The target is the DNA-binding domain of a bacterial protein annotated as a relative of methylated-DNA-[protein]-cysteine S-methyltransferase. The site spans helices and neighboring loops, mixing hydrophobic side chains with polar and charged ones.

Target sequence: MLSFKERVYTIVSSIPRGEILTYKQVARLAGGPRAYRAVGNILHRHTVATLPCHRVIRSDGSIGGYQWGKQKKKRLLLKEGVKV

The binder is a 125-residue nanobody, which starts as: AVQLQASGGGFVQPGGSLRLSCAASGFTVDDYRMGWFRQAPGKEREFVSAIAKFDDITYYADSVKGRFTISRDNSKNTVYLQMNSLRAEDTATYYCAAGESPYIHRNGYFKIDYWGQGTQVTVSS

Computed backbone of the complex, before any changes:
């Protein structure tokens, strides 16, 4: 049985290029519908270089934080066809 | 069986308002991405608005931003489109649509799994 953290990683790693999810959606899909703050913490602290955390945004449509800065996150999303 | 019942269309003068309703049966509207599309005679069906599943984030075509508001009422299993400041260009058949995918595409185009019957909106003086 996967842990909540492992389920979050699986869901985020599966987000296709050009698509996004919100932290709230990731939490719901991972089986903890109220745990969206925990999702944010998990993704903020992750060490997996290939995990597409830039494809997870806030429920208000803002891009949120990113380890390499908000401008890089915005640029990556625009490159993938997503307007923020 | 899955059904989407769109209603609330009608004739309205420019600057007027209408509220469209989309009642769902066979599924819970919070478990699906819900949206509105429209088609004018001789044109391709185009995206109007959507509300994501598992979240209340909403999206609008540029042509309707600031004038239209999508909302969801889970207690009535219904999605609404409040249309204000209507223009002749808004004249179309409006379709309610549902998609199973959780993903959000910020340009408004979604894979649609279910379509409702249309409701006619006519804006003319």
């Amino acid at each position: 049985m996967l842990s909540f953290k492992e389920r979050v990683y699986t869901i985020v790693s599966s987000i296709p290029r050009g698509e996004i999810l919100t932290y709230k959606q990731v939490a719901r899909l991972a089986g903890g519908p109220r745990a969206y703050r925990a999702v944010g913490n998990i993704l903020h602290r992750h060490t997996v270089a290939t995990l597409p955390c830039h494809r997870v945004i806030r429920s208000d449509g803002s891009i949120g934080g990113y380890q390499w800065g908000k401008q890089k996150k915005k640029r990556l999303l625009l490159k993938e066809g997503v307007k923020v | 069986a899955v059904q989407l019942q769109a209603s609330g269309g009608g004739f309205v003068q420019p600057g007027g308002s209408l509220r469209l309703s989309c009642a769902a049966s066979g599924f819970t509207v919070d478990d699906y991405r819900m949206g509105w599309f429209r088609q004018a005679p001789g044109k391709e069906r185009e995206f109007v608005s959507a509300i994501a599943k598992f979240d209340d984030i909403t999206y609008y075509a540029d042509s309707v931003k600031g004038r239209f508001t999508i909302s969801r009422d889970n207690s009535k299993n219904t999605v609404y489109l409040q249309m204000n400041s209507l223009r002749a260009e808004d004249t179309a058949t409006y379709y309610c649509a549902a998609g199973e995918s959780p993903y959000i595409h910020r340009n408004g185009y979604f894979k649609i799994d279910y379509w409702g019957q249309g409701t006619q909106v006519t804006v003319s003086s």

Every structure and binding verdict here is computed, not measured. Residues are numbered sequentially along each chain, without an antibody numbering scheme.

At the start, the binder's CDR3 lies along target residues I15 to L21, CDR2 sits by target T22 to L29, and CDR1 reaches target R28. Each design makes one or two swaps in the best design so far.

The first design, D55Q+R106Y, has far lower predicted affinity than the start. Originally, binder D55 in CDR2 hydrogen-bonds to target T22 and S59, and binder R106 in CDR3 to the backbone of target G61. The variant has no reliable modelled pose, and the blame cannot be divided between the swaps.

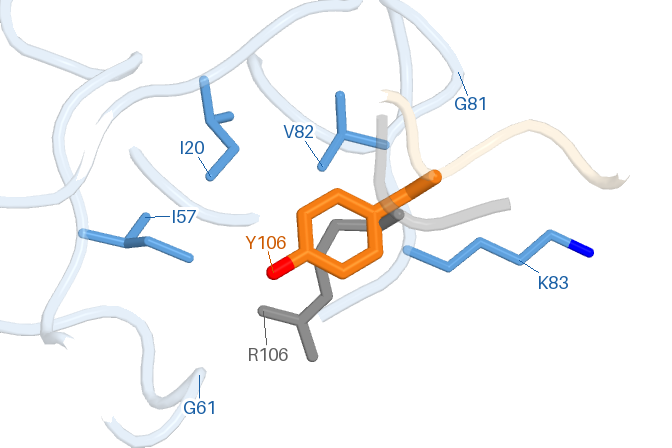
R106Y, with the old side chain in gray, the new one in orange, and target residues including I20, G61 and V82 in blue. Throughout, dashed lines are the polar contacts of just the one model drawn; the text goes by what most predictions agree on, which may be fewer bonds.

Carrying Y103F, the binder is predicted to bind far worse. This CDR3 tyrosine rests against target I15, P16, E19 and L21. Phenylalanine keeps the ring and loses only the hydroxyl, yet the binder no longer settles convincingly on the target. The tyrosine's contacts don't explain so large a drop.

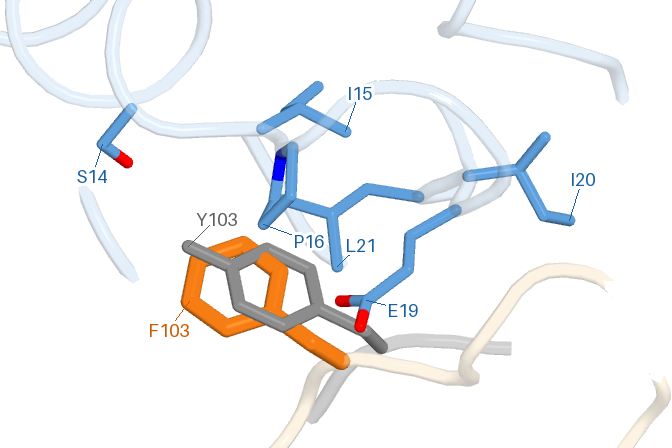
Y103F beside target I15, P16, E19 and L21.

For predicted binding, R106Q is about neutral. The arginine's hydrogen bond to the target's G61 backbone gives way to one with the K83 backbone, and glutamine also leans on target V82 and K83. One set of contacts seems to stand in for the other. The swap is not kept.

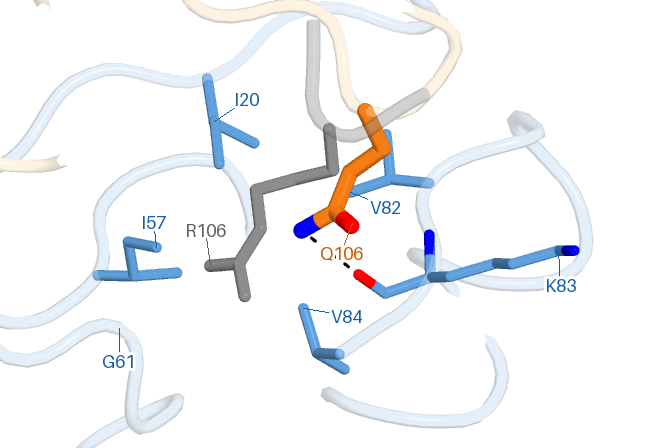
R106Q near target G61, V82 and K83.

With Y103L+I104R, modelled binding worsens sharply, and the pose becomes uncertain. Binder I104 normally pairs backbone to backbone with target I20 while touching I20 and Q25. Putting a charge there and removing the ring next door could each disturb this largely hydrophobic contact.

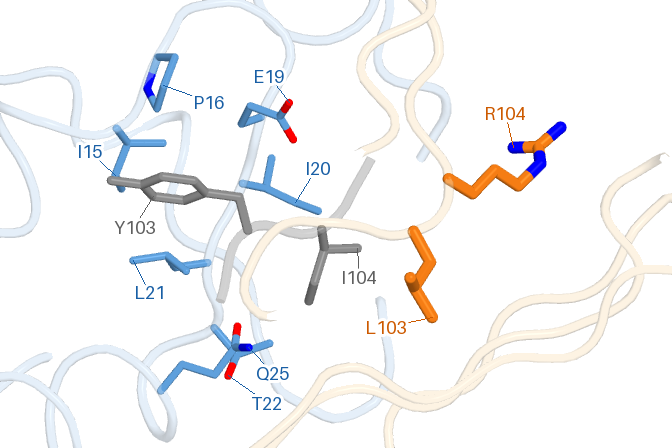
Y103L+I104R laid onto the earlier design's pose, with target P16, I20, L21 and Q25.

Given D30S+Y103F, the binder is expected to engage the target much less readily. Binder D30 in CDR1 only grazes target R28, while Y103 sits against the target patch around P16. No dependable pose emerges. Since Y103F alone does similar damage, this says little about the serine.

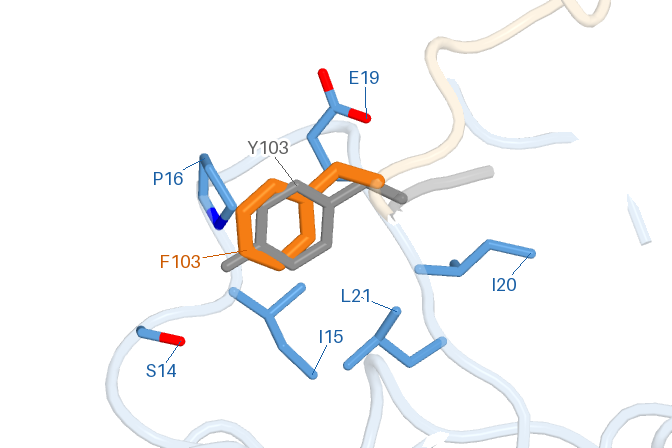
Y103F, from D30S+Y103F, with target I15, P16 and L21.

Predicted affinity is retained with F54Y. The CDR2 phenylalanine lies against target R28 and L29, and tyrosine keeps both contacts while adding target Q25. There appears to be room for the hydroxyl but no clear reward, so the start remains the best design so far.

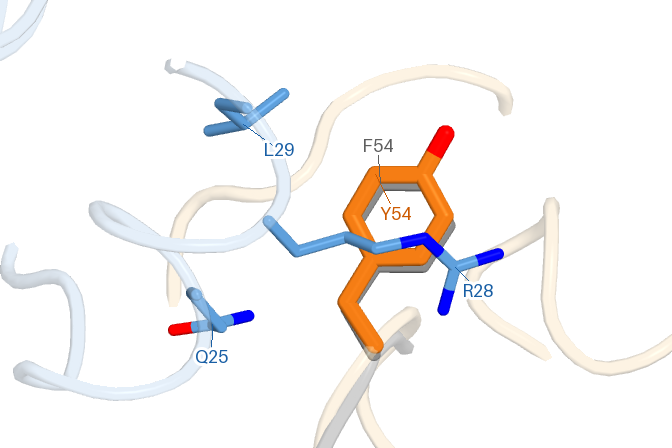
F54Y next to target Q25, R28 and L29.

Carrying Y59G+Y103F, the binder is predicted to bind much like the start. Here F103 covers the tyrosine's patch of target I15, P16, E19 and L21, plus S14. Binder position 59 in CDR2 makes no lasting target contact as either residue, yet glycine there offsets the penalty of Y103F alone, presumably indirectly. Neither swap is carried forward.

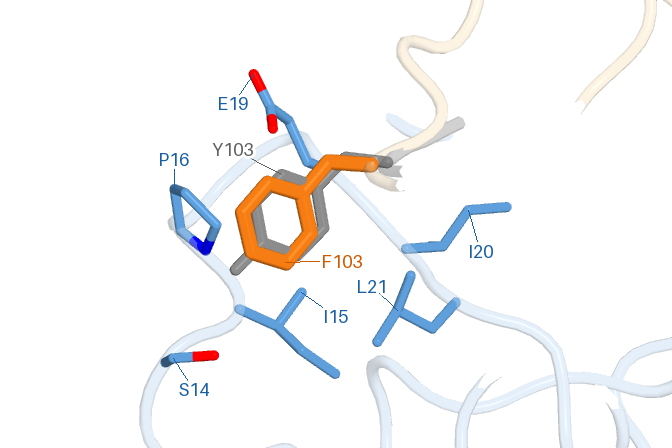
Y103F, from Y59G+Y103F, with target S14, I15, P16, E19 and L21.

K53E is strongly detrimental to predicted binding. Binder K53 in CDR2 uses its backbone to hydrogen-bond with target Q25, and the glutamate variant cannot be placed with confidence. Glutamate has the same backbone, so that bond alone doesn't explain the loss. Reversing the charge beside binder D55 and D56 may unsettle the loop.

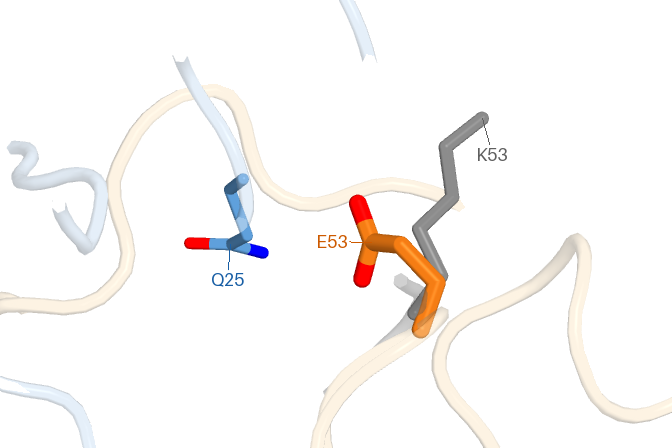
K53E laid onto the earlier design's pose, beside target Q25.

Next comes K53H, and modelled binding worsens. Histidine keeps the backbone bond to target Q25, adds another hydrogen bond to it and touches target L29. Elsewhere, binder F54 gains target K24, while binder I57 loses target T22. The loop may shift in a way that costs more than the new contacts return.

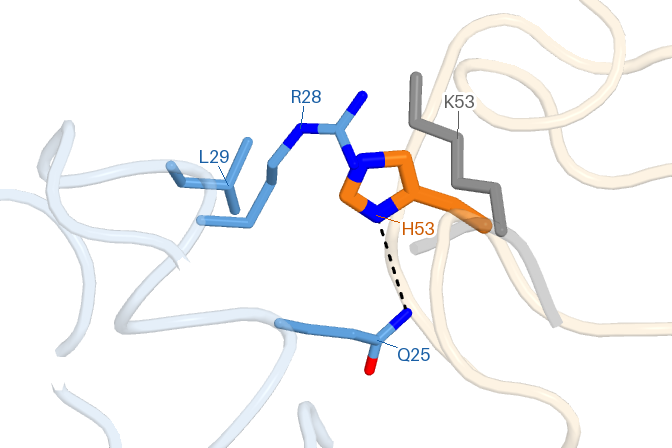
K53H with target Q25, R28 and L29.

With P102N+I104V, the binder is expected to bind less readily. Binder P102 nestles against target L21 and L29, with a backbone hydrogen bond to Q25, and binder I104 lies on target I20. A polar asparagine and a shorter valine could both thin this hydrophobic packing, though the new pose is too uncertain to tell.

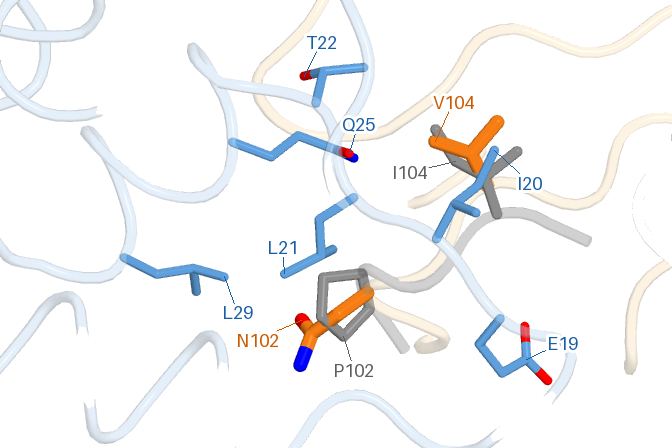
P102N+I104V among target I20, L21, Q25 and L29.

Predicted affinity is diminished by F54Y+P102Y. The contacts look unchanged: binder Y54 meets target R28 and L29, and binder Y102 keeps target L21, L29 and the bond to Q25. Because F54Y alone is neutral, suspicion falls on position 102, where proline's rigidity may help shape CDR3.

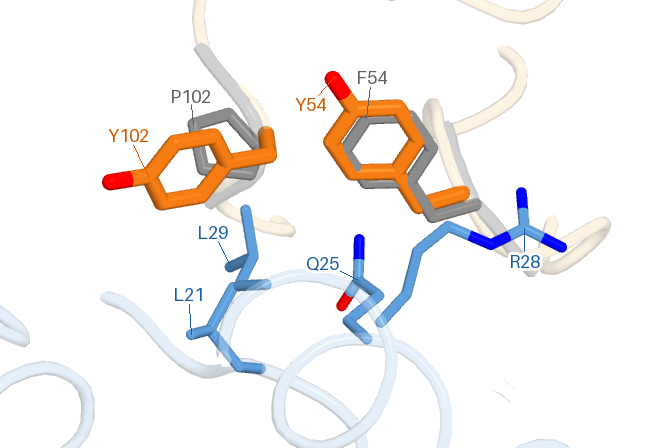
F54Y+P102Y with target L21, Q25, R28 and L29.

Carrying D55R, the binder is predicted to bind far worse, with no trustworthy pose. The aspartate fits among target T22, K24, Q25 and S59, hydrogen-bonding to T22 and S59. Arginine is much longer and brings a positive charge toward target K24, probably a poor match on both counts.

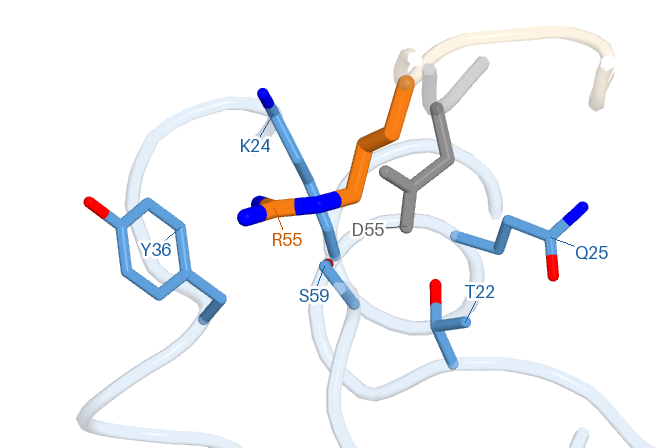
D55R laid onto the earlier design's pose, with target T22, K24, Q25 and S59.

For predicted binding, R106L+F110S is highly beneficial, and this becomes the best design so far. Binder position 106 trades its hydrogen bond to target G61 for hydrophobic contact with target I20. Binder F110 has no consistent target contact, and the serine replacing it just brushes target E19. Leucine against isoleucine is a natural pairing, but either swap could be behind the gain.

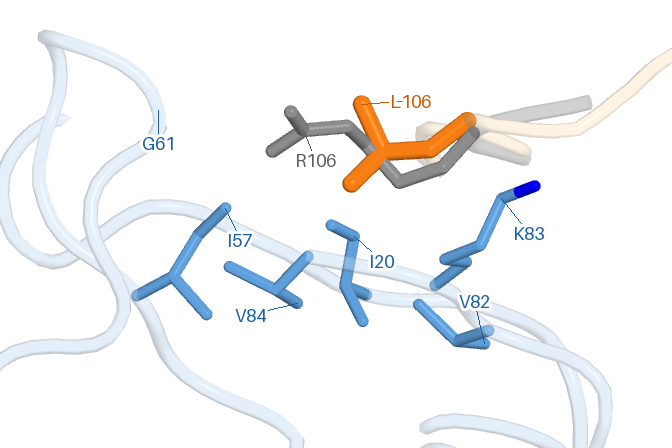
R106L near target I20, G61 and V82.

On that new background comes D31E+H105F, and modelled binding worsens greatly. Beforehand, binder D31 only skims target R28, and binder H105 rests on target E19. Phenylalanine would offer that acidic side chain no polar partner, but without a credible pose or separate swaps, the cause stays open.

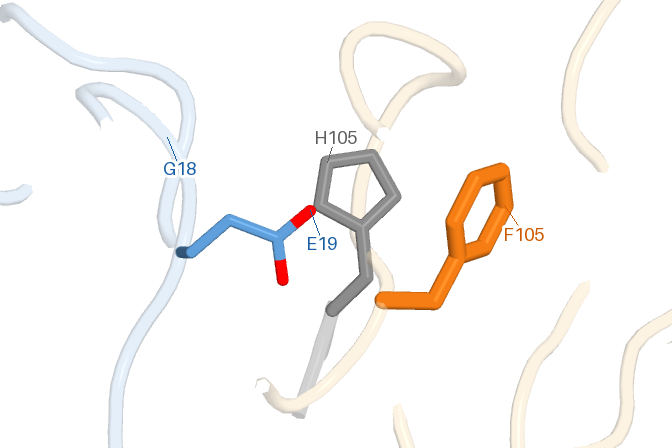
H105F beside target G18 and E19.

With I57F, the binder is expected to bind more readily, and the swap is kept. In CDR2, the isoleucine touches only target T22, whereas phenylalanine also reaches the target's own I57, S59 and G61. The larger ring seems to fill space against this target loop. Meanwhile, binder D31 regains a salt bridge with target R28, binder D55 stops packing against target S59, and binder N107 loses a hydrogen bond to the target's G81 backbone.

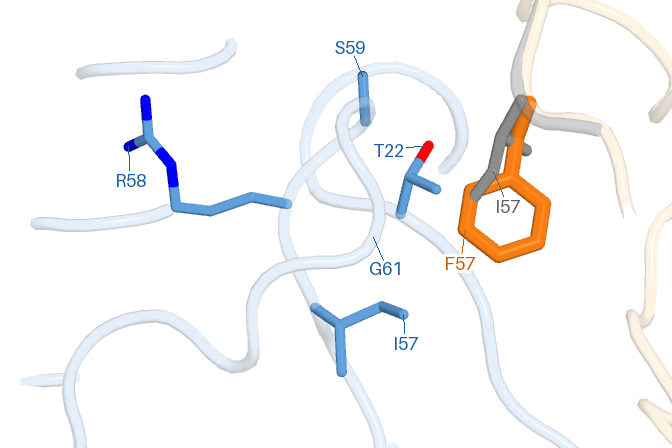
The binder's I57F with target T22, I57, S59 and G61.

Predicted affinity stays about level after F54G. The ring's contacts with target R28 and L29 shrink to a glancing touch on R28, which suggests that they contribute little, or that glycine's flexibility compensates. The best design so far keeps F54.

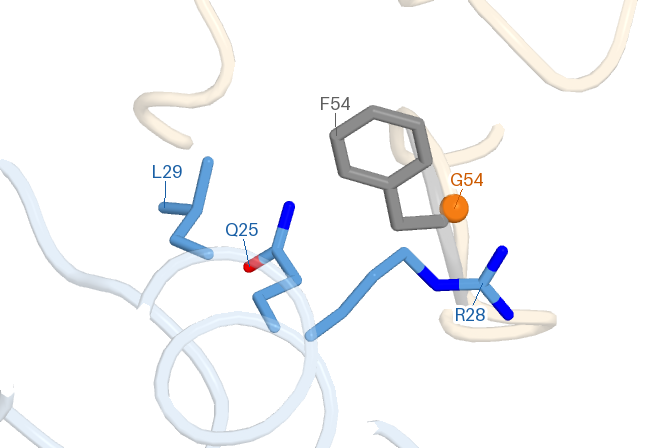
F54G next to target Q25, R28 and L29.

Carrying D31K+P102I, the binder is predicted to bind far worse and finds no well-defined position. Lysine puts a positive charge where binder D31 pairs with target R28, and isoleucine replaces the proline lying against target L21 and L29. Charge repulsion and an altered CDR3 shape are both plausible causes.

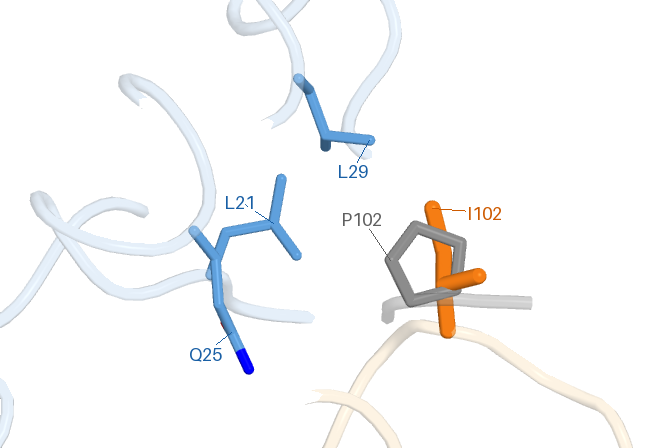
P102I with target L21, Q25 and L29.

Y103F+I112F is beneficial to predicted binding, and both swaps are kept. In this background, binder Y103 hydrogen-bonds to the backbone of target S14. Phenylalanine packs against S14 instead and retains target I15, P16, E19 and L21. Binder position 112 has no stable target contact before or after, while binder S110 gains a hydrogen bond to target E19. Given the mixed history of Y103F, its effect seems to depend on the rest of the binder, and neither swap can take sole credit.

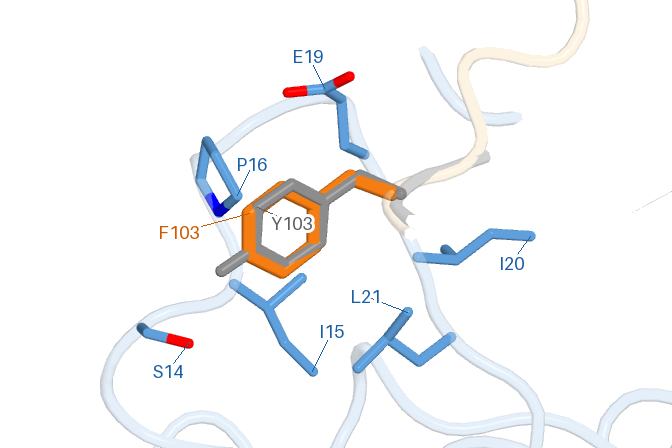
Y103F, from Y103F+I112F, with target S14, I15, P16, E19 and L21.

Then comes F54Y+F103R, and modelled binding worsens. Binder Y54 keeps target R28 and L29. R103 forms a salt bridge with target E19 and still touches P16 and L21, but lets go of S14 and I15. New contacts from binder D55 to target Q25 and binder L106 to target V82 don't rescue it. With F54Y neutral earlier, the likely lesson is that a ring suits this patch better than a charge pair.

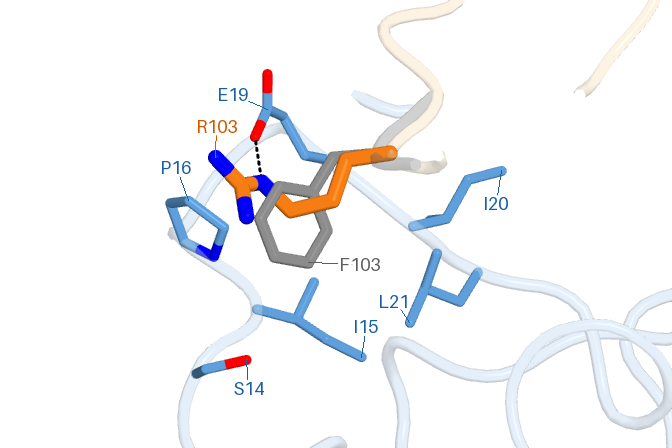
F103R among target S14, I15, P16, E19 and L21.

The best design overall carries I57F+Y103F+R106L+F110S+I112F. It is predicted to bind far better than the start, and its interface is modelled with confidence.

Final sequence: AVQLQASGGGFVQPGGSLRLSCAASGFTVDDYRMGWFRQAPGKEREFVSAIAKFDDFTYYADSVKGRFTISRDNSKNTVYLQMNSLRAEDTATYYCAAGESPFIHLNGYSKFDYWGQGTQVTVSS

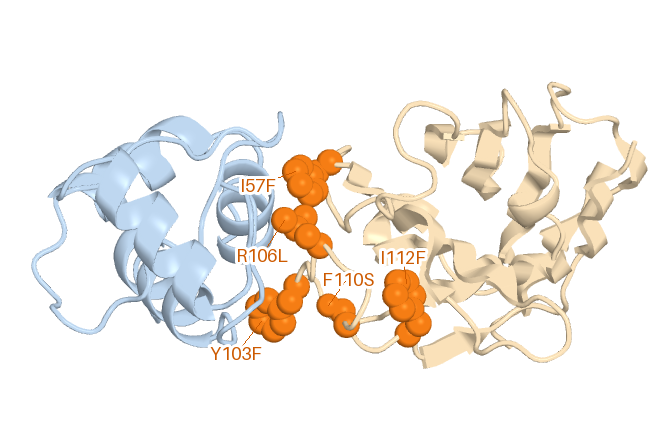
The whole final complex, with the target in pale blue, the binder in pale orange and the side chains that differ from the start as orange spheres.

Against this target, the predictions favor a largely hydrophobic run in CDR3. That means proline at 102 against target L21 and L29, an aromatic ring at 103 over target I15 and P16, and isoleucine at 104 with its backbone paired to target I20. Whether tyrosine or phenylalanine does better at 103 depends on the other swaps. Leucine at 106, on target I20, and serine at 110, by target E19, are favored as a pair.

In CDR2, the predictions favor phenylalanine at 57 reaching the target loop around S59, a short acidic side chain at 55 bonding to target T22 and S59, and lysine at 53 over glutamate or histidine. Position 54 is forgiving, accepting tyrosine or glycine. In CDR1, the final design's D30 and D31 both form salt bridges with target R28.

The predictions argue against reversing the charge at binder position 53 or 55. Less certainly, because those swaps come in pairs, they also disfavor lysine at 31, replacing the proline at 102, removing the ring at 103 and adding a charge at 104. Extra contacts alone are a poor guide, since a design can gain a hydrogen bond or a salt bridge and still lose predicted affinity.